Side-chain replacements in a minibinder against a Bacillus GyrI-like domain-containing protein

The target, a GyrI-like domain-containing protein from Bacillus: MDIKKIEKCGFTGVGFTQTVTFKEARAKKLHGIIRRLRNRYGEISGIREDRGMWAISNHQGGEGFTFYILMETDGRADTLPEGMISFQVPPQTYAHTWHPRHELPEATYQKAYQWVRDQGYEVNTEAFTHMEFYPMNQDLNEPEFDIYIPVTSEKTH

The starting binder, 67 residues long: LTEEDRFMYSVIYKMIFLFAYHVIQAAKKKKEAGDDDDEEETKKRVKFAKKEFKEAKEDYAKAMAAN

Folding the sequences together gives this model.
Amino acid sequence: MDIKKIEKCGFTGVGFTQTVTFKEARAKKLHGIIRRLRNRYGEISGIREDRGMWAISNHQGGEGFTFYILMETDGRADTLPEGMISFQVPPQTYAHTWHPRHELPEATYQKAYQWVRDQGYEVNTEAFTHMEFYPMNQDLNEPEFDIYIPVTSEKTH
Amino acid sequence: LTEEDRFMYSVIYKMIFLFAYHVIQAAKKKKEAGDDDDEEETKKRVKFAKKEFKEAKEDYAKAMAAN
């Protein structure tokens, strides 16, 4: 598994968001959110990257999370398609890796967090917990995707 | 279940795993520093996080078995 520190510029994401408790998520309240974007991204002006979707997660004080599924845009649109939101991803430093097919996502994340510790960086959740890039045309039964964990730009130990 | 529905179970399981991971790491950091002014509340959060992770893992396993 190849893990590296990267600097990424910020971008404007356009798509859908939903805040759920863990109970609501398990009751399928998030189901359909990715399909909605896959079906409607053609309505979005100024798409800068159309080969996949950004998934962003942020925790909500311990009983749930906010989930975003977004297309990367140039941020120049005057209006948004109905029911869509705009989200500004700030420029940040990340630990970046690829989650391969046939592995559990938790195993990939455990290795990535261990790498962050071993390199002397710390996780930085000021903007959000983590970000992933899902290829638009993949077999969702055997998913593979990029993982971006926000980290400090400088080593802390 | 559709393939997207199964994928969403894996997304939810992953979110709850990450929540539990961060809660447990924060509790360990407080204990090592001797800086846990509210040790009972910390224990409650850890117990809650472990329970949510266990339930989410069970939901995911059921969804994958329903092929």
């Amino acid at each position: 598994m190849d893990i590296k520190k990267i600097e990424k510029c910020g971008f404007t994401g356009v798509g859908f968001t939903q805040t759920v408790t863990f109970k609501e998520a398990r009751a399928k309240k998030l189901h359909g959110i990715i399909r909605r974007l896959r079906n409607r991204y053609g309505e979005i002006s100024g798409i800068r990257e159309d080969r996949g979707m950004w998934a962003i997660s942020n925790h909500q004080g311990g009983e749930g999370f906010t989930f975003y599924i977004l297309m990367e845009t140039d941020g120049r649109a005057d209006t948004l398609p109905e029911g869509m939101i705009s989200f500004q991803v700030p420029p940040q430093t990340y630990a970046h890796t690829w989650h391969p097919r046939h592995e559990l996502p938790e195993a990939t994340y455990q290795k990535a967090y261990q790498w962050v510790r071993d390199q002397g960086y710390e996780v930085n959740t000021e903007a959000f917990t983590h970000m992933e890039f899902y290829p638009m045309n993949q077999d969702l039964n055997e998913p593979e995707f990029d993982i971006y964990i926000p980290v400090t730009s400088e080593k802390t130990h | 279940l559709t393939e997207e529905d199964r994928f969403m179970y894996s997304v939810i399981y992953k979110m709850i795993f990450l929540f539990a991971y961060h809660v447990i790491q924060a509790a360990k950091k407080k204990k090592e520093a001797g800086d846990d002014d509210d040790e009972e509340e910390t224990k409650k959060r850890v117990k809650f996080a472990k329970k949510e992770f266990k339930e989410a893992k069970e939901d995911y396993a059921k969804a994958m078995a329903a092929n």

The binder's first helix lies across target strands bearing Ser57, His59, Phe65 and Phe67, flanked by helices and loops. Its acidic beginning sits near target Arg35 and Arg38, while the second helix passes target Phe22 and Arg26. All structures and outcomes here come from computation, not from experiment. Each mutant is compared with the parent sequence, the best design up to that point, and every replacement is in the binder.

1. Lys14Ser comes out level with the parent sequence in the prediction. Lysine forms a salt bridge to target Glu132 and a hydrogen bond to Tyr134, and lies against Pro105 and Tyr109. Serine only grazes Pro105. The contacts do not explain why this loss costs so little. As with any tie, the parent sequence stays.

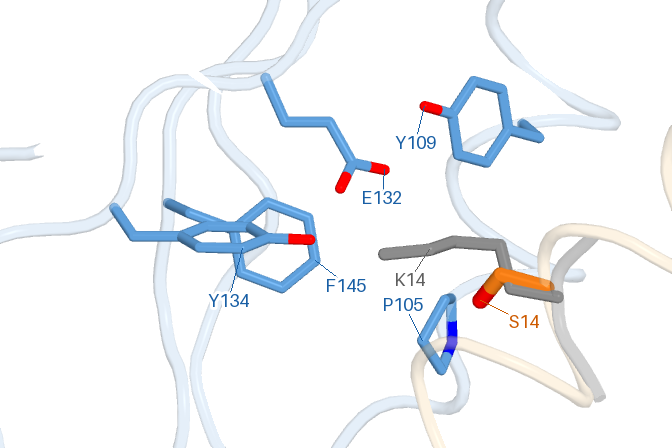
Lys14Ser, with the old side chain gray, the new one orange, and target residues including Pro105, Glu132 and Tyr134 blue. Throughout, dashed lines are the polar contacts of just the one model drawn; the description keeps to bonds found in a majority of the models.

2. Asp5Leu leaves the prediction essentially unchanged. Both side chains rest against target His31, which suggests that this contact needs no negative charge.

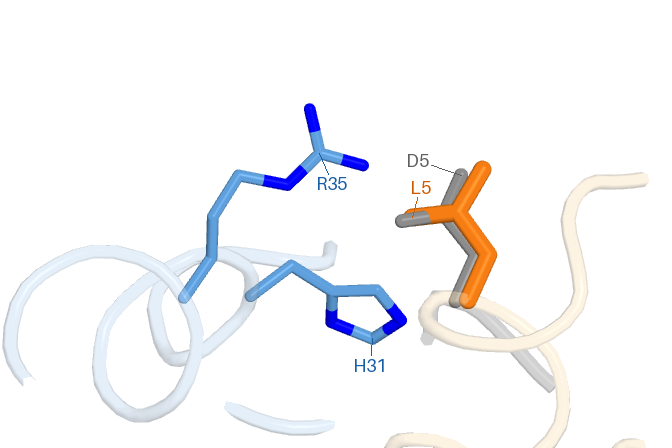
Asp5Leu beside target His31 and Arg35.

3. With Met8Tyr, the predicted result is a tie. Methionine touches target Leu30, His31 and Ile34. Tyrosine trades Ile34 for Lys28 and hydrogen-bonds to the backbone of Ala25, apparently an even exchange.

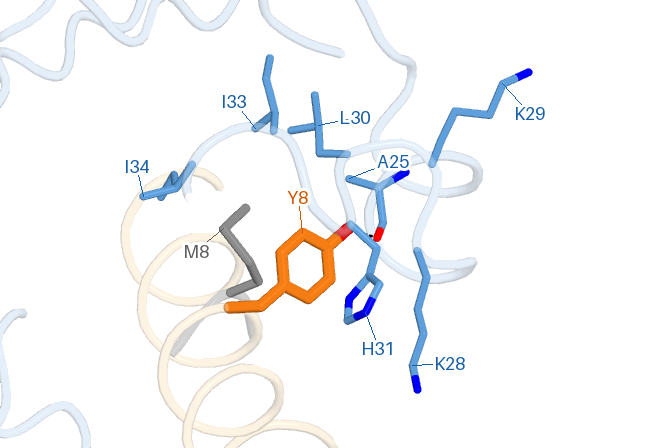
Met8Tyr among target Ala25, Lys28, Leu30, His31 and Ile34.

4. Ile16Ala comes out ahead in the prediction and joins the parent sequence. Alanine still touches target Phe22, although binder Phe48 loses that contact. Elsewhere, binder Thr2 gains a hydrogen bond to target Arg35, and binder Met8 and Met15 reach target Ile33 and His59, respectively. A small, helix-favoring side chain may let the whole helix settle more comfortably.

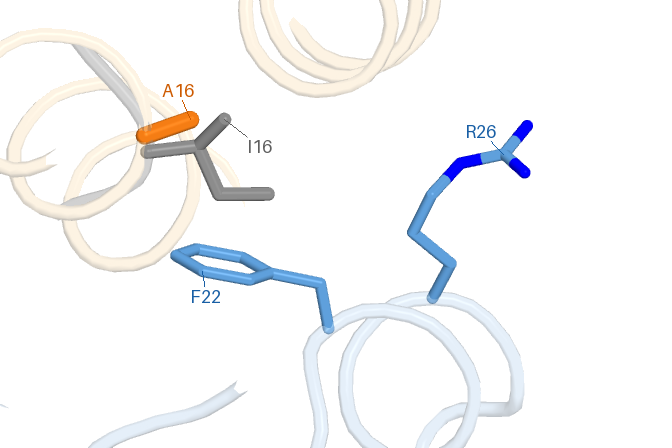
Ile16Ala with target Phe22 and Arg26.

5. Glu3Tyr with Val11Trp comes out behind in the prediction and is dropped. Tyrosine escapes glutamate's like-charge encounter with target Asp139 and touches Arg38, but loses the hydrogen bond to the Leu140 backbone. Where valine meets target Phe67, tryptophan also reaches Ala55, Ser57, Phe65, Glu132 and Tyr134. Meanwhile, salt bridges to target Arg35 and Arg38 disappear. The large ring may displace the helix, though either replacement could be responsible.

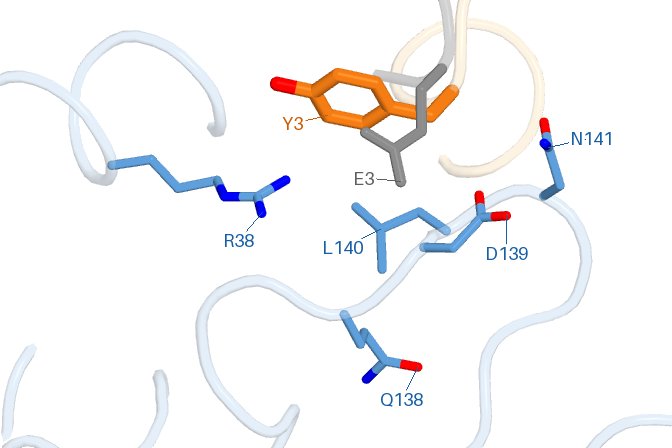
Glu3Tyr near target Arg38, Asp139 and Leu140.

6. Phe19Ile finishes even in the prediction. Isoleucine keeps the ring's contacts with target Phe22 and His59 but not Gly62, so an aromatic group seems optional here.

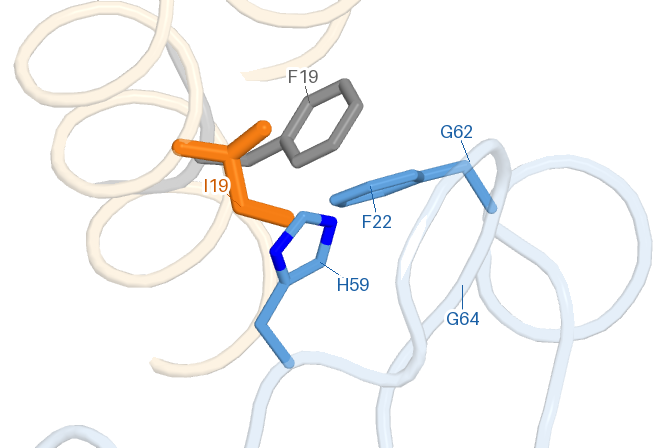
Phe19Ile with target Phe22, His59 and Gly62.

7. The prediction places Met8Ala level with the parent sequence. Alanine retains target His31 while giving up Leu30, Ile33 and Ile34. Neighbors may compensate, as binder Val11 now reaches target Leu30 and binder Phe7 reaches target Phe67.

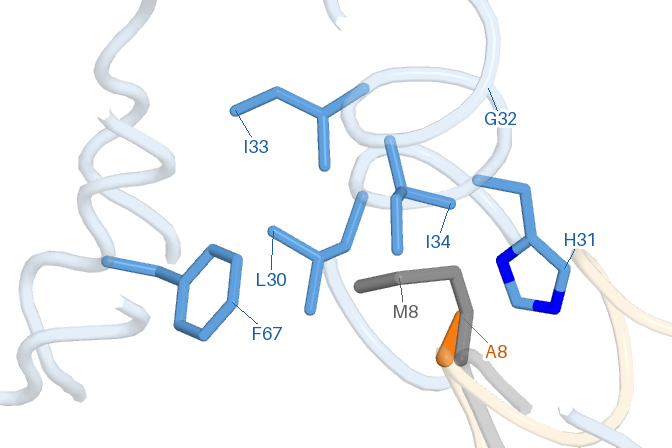
Met8Ala facing target Leu30, His31, Ile33 and Ile34.

8. His22Phe makes no appreciable predicted difference. The binder loses histidine's hydrogen bond to target Tyr113, while the new ring touches target His59, Tyr113, Val123 and Thr129. Broader packing plausibly offsets the missing bond.

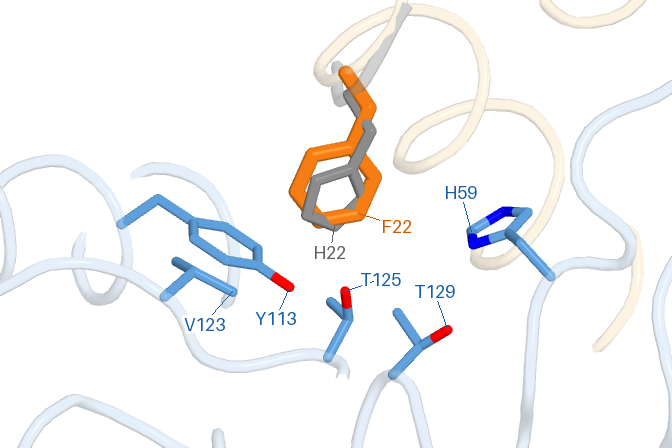
His22Phe among target His59, Tyr113, Val123 and Thr129.

9. Together, Phe17Met and Phe19Tyr come out level in the prediction. Methionine stays against target Glu106 and Tyr109 but leaves Gln110. Tyrosine keeps target Phe22 and His59 and adds hydrogen bonds involving His59 and the Gly62 backbone. The replacements may each be neutral, or they may cancel.

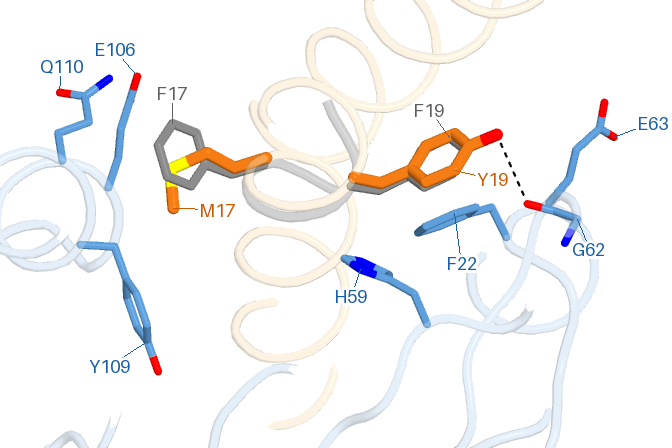
Phe17Met and Phe19Tyr with target Phe22, His59, Gly62, Glu106 and Tyr109.

10. His22Leu ties with the parent sequence in the prediction. Leucine abandons target Tyr113 and touches Thr125 instead. As with phenylalanine, histidine's hydrogen bond appears dispensable.

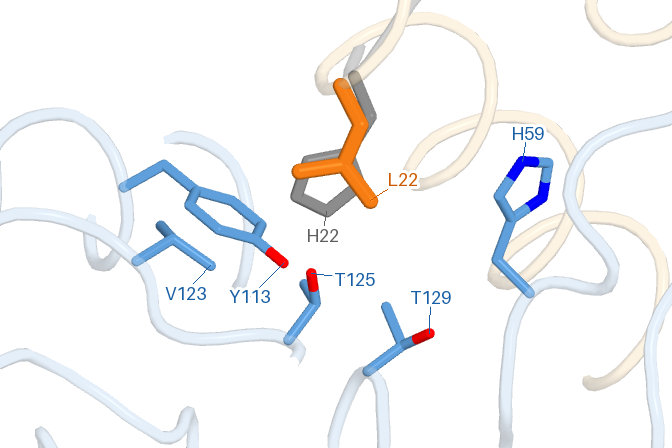
His22Leu near target Tyr113 and Thr125.

11. In the prediction, Glu55Leu comes out ahead, and it is carried forward. Glutamate at this second-helix position forms a salt bridge with target Arg26. Leucine still lies against the arginine, and binder Glu52 takes over the charge pairing. Arginine has a hydrocarbon stem as well as a charged tip, so a nonpolar neighbor and an acidic partner may suit it especially well.

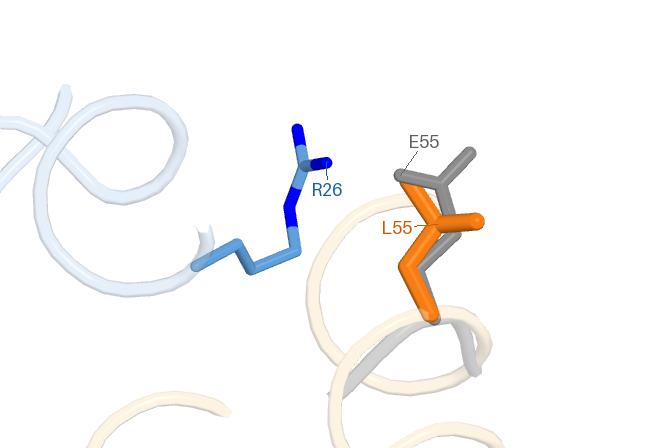
Glu55Leu beside target Arg26.

12. Met8Ile comes out even in the prediction. The shorter, branched side chain holds target Leu30 and His31 but loses Ile34. With tyrosine and alanine also tolerated, this position seems undemanding about size.

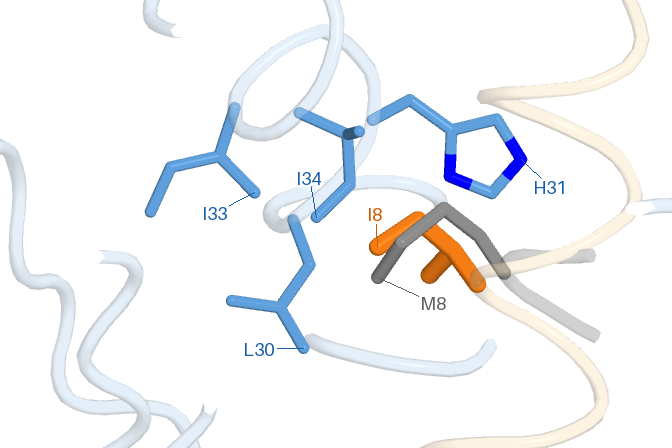
Met8Ile with target Leu30, His31 and Ile34.

13. Phe53Tyr leaves the predicted standing unchanged. Phenylalanine has no persistent partner on the target, whereas tyrosine touches and hydrogen-bonds to target Glu106. Packing lost elsewhere, at target Ile34, His130 and Leu140, may offset the gain.

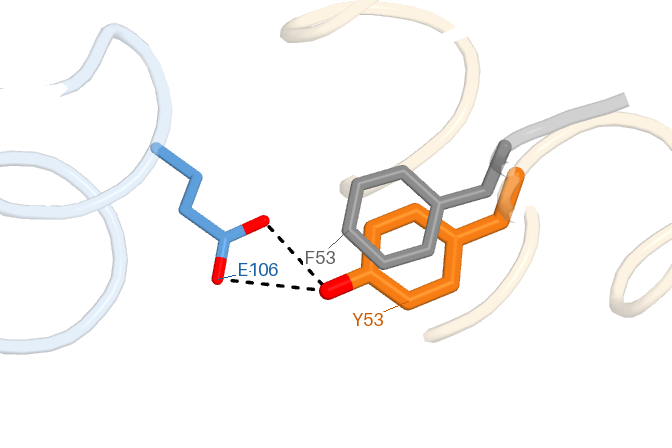
Phe53Tyr beside target Glu106.

14. Asp5Asn with Arg6Phe is a predicted draw. Asparagine stays against target His31 but lacks aspartate's salt bridge to Arg35. Phenylalanine replaces a hydrogen bond to target Asn141 with simple packing. New links from binder Glu3 to target Arg38 and from binder Asn67 to target Asn141 may compensate.

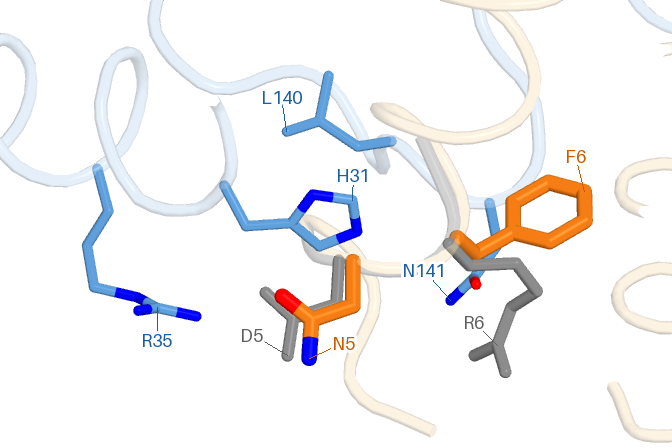
Asp5Asn and Arg6Phe near target His31, Arg35 and Asn141.

15. For Thr2Ser, the prediction is level. Threonine, just before the first helix, hydrogen-bonds to target Arg35, while serine makes no lasting contact. That peripheral bond probably contributes little.

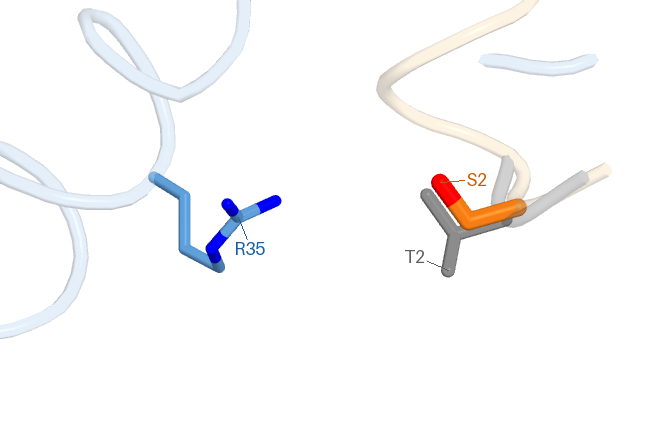
Thr2Ser with target Arg35.

16. Glu4Arg with Glu52Asp comes out far behind in the prediction and is dropped. Binder Glu4 forms salt bridges with target Arg35 and Arg38. Arginine loses them and puts a positive charge near Arg38. Aspartate, by contrast, preserves glutamate's contact with target Phe22 and its bridge to Arg26. Charge reversal is the likelier cause, although it is not tested alone.

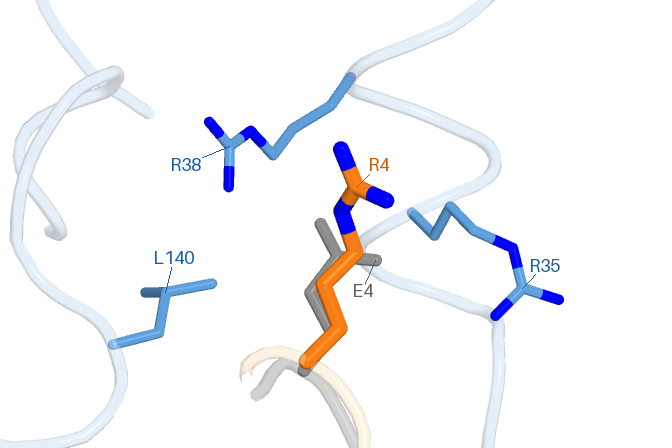
Glu4Arg among target Arg35, Arg38 and Leu140.

17. Met15Asn with Tyr21Ile comes out ahead in the prediction, and both enter the parent sequence. Methionine lies against target Ser57, Phe65 and His130, whereas asparagine keeps Phe65 and hydrogen-bonds to Ser57 and His59. Isoleucine retains tyrosine's contact with target Tyr113 but loses its hydrogen bond to Arg117. Satisfying polar groups on the target's strands is a plausible explanation, but the credit belongs to the pair.

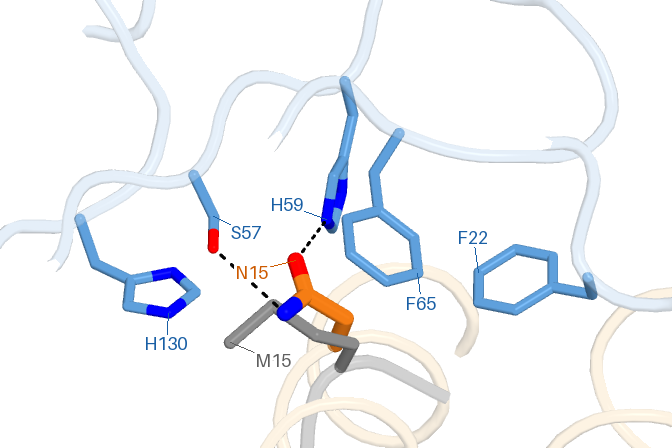
Met15Asn facing target Ser57, His59, Phe65 and His130.

18. Val11Leu with Asn15Gln comes out behind in the prediction, so the parent sequence stands. Valine touches target Phe65 and Phe67, but leucine touches only Phe67. Glutamine preserves the hydrogen bonds to target Ser57 and His59. Farther away, binder Thr2 and Glu3 lose their links to target Arg35 and Arg38. Each replacement adds a carbon, and either might shift the helix.

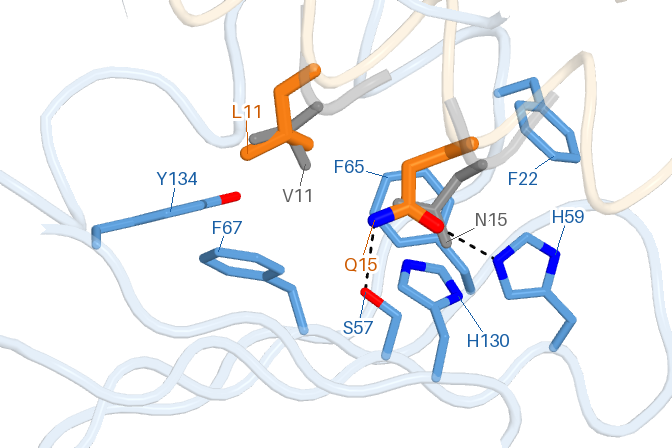
Val11Leu and Asn15Gln with target Ser57, His59, Phe65 and Phe67.

The best design overall is mutant 17, which carries Met15Asn, Ile16Ala, Tyr21Ile and Glu55Leu. It comes out far ahead of the starting binder in the prediction, and its interface is modelled with confidence.

Its sequence: LTEEDRFMYSVIYKNAFLFAIHVIQAAKKKKEAGDDDDEEETKKRVKFAKKEFKLAKEDYAKAMAAN

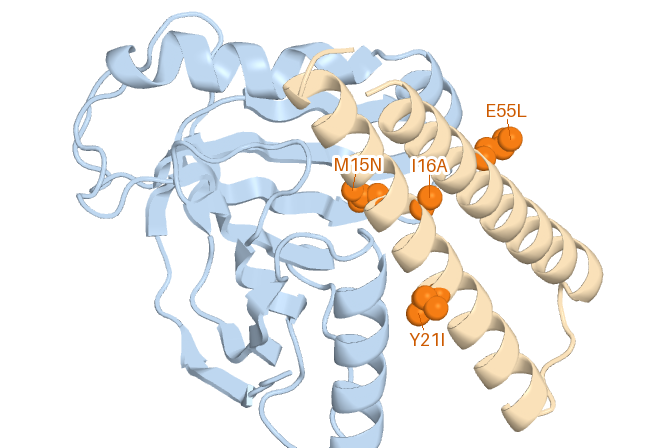
The final complex, with the target pale blue, the binder pale orange, and side chains that differ from the start as orange spheres.

Against this target, the predictions favor a first helix with compact side chains at its center: valine at 11 against target Phe65 and Phe67, alanine at 16 against target Phe22, and asparagine at 15 bonding to target Ser57 and His59, the last supported only together with isoleucine at 21. They also favor an acidic beginning, probably Glu4 above all, opposite target Arg35 and Arg38. On the second helix, they favor leucine at 55 beside target Arg26, with binder Glu52 supplying the opposite charge. Binder Phe7, Phe17, Leu18 and Phe19 provide much of the surrounding nonpolar contact, although positions 7 and 18 are untested.

Binder positions 2, 5, 6, 8, 14, 17, 19, 22 and 53 tolerate the replacements tried, and extra contacts there bring no clear predicted gain. The features to avoid, each inferred from paired replacements, are a positive charge at position 4 and added bulk at 11, and possibly lengthening asparagine to glutamine at 15.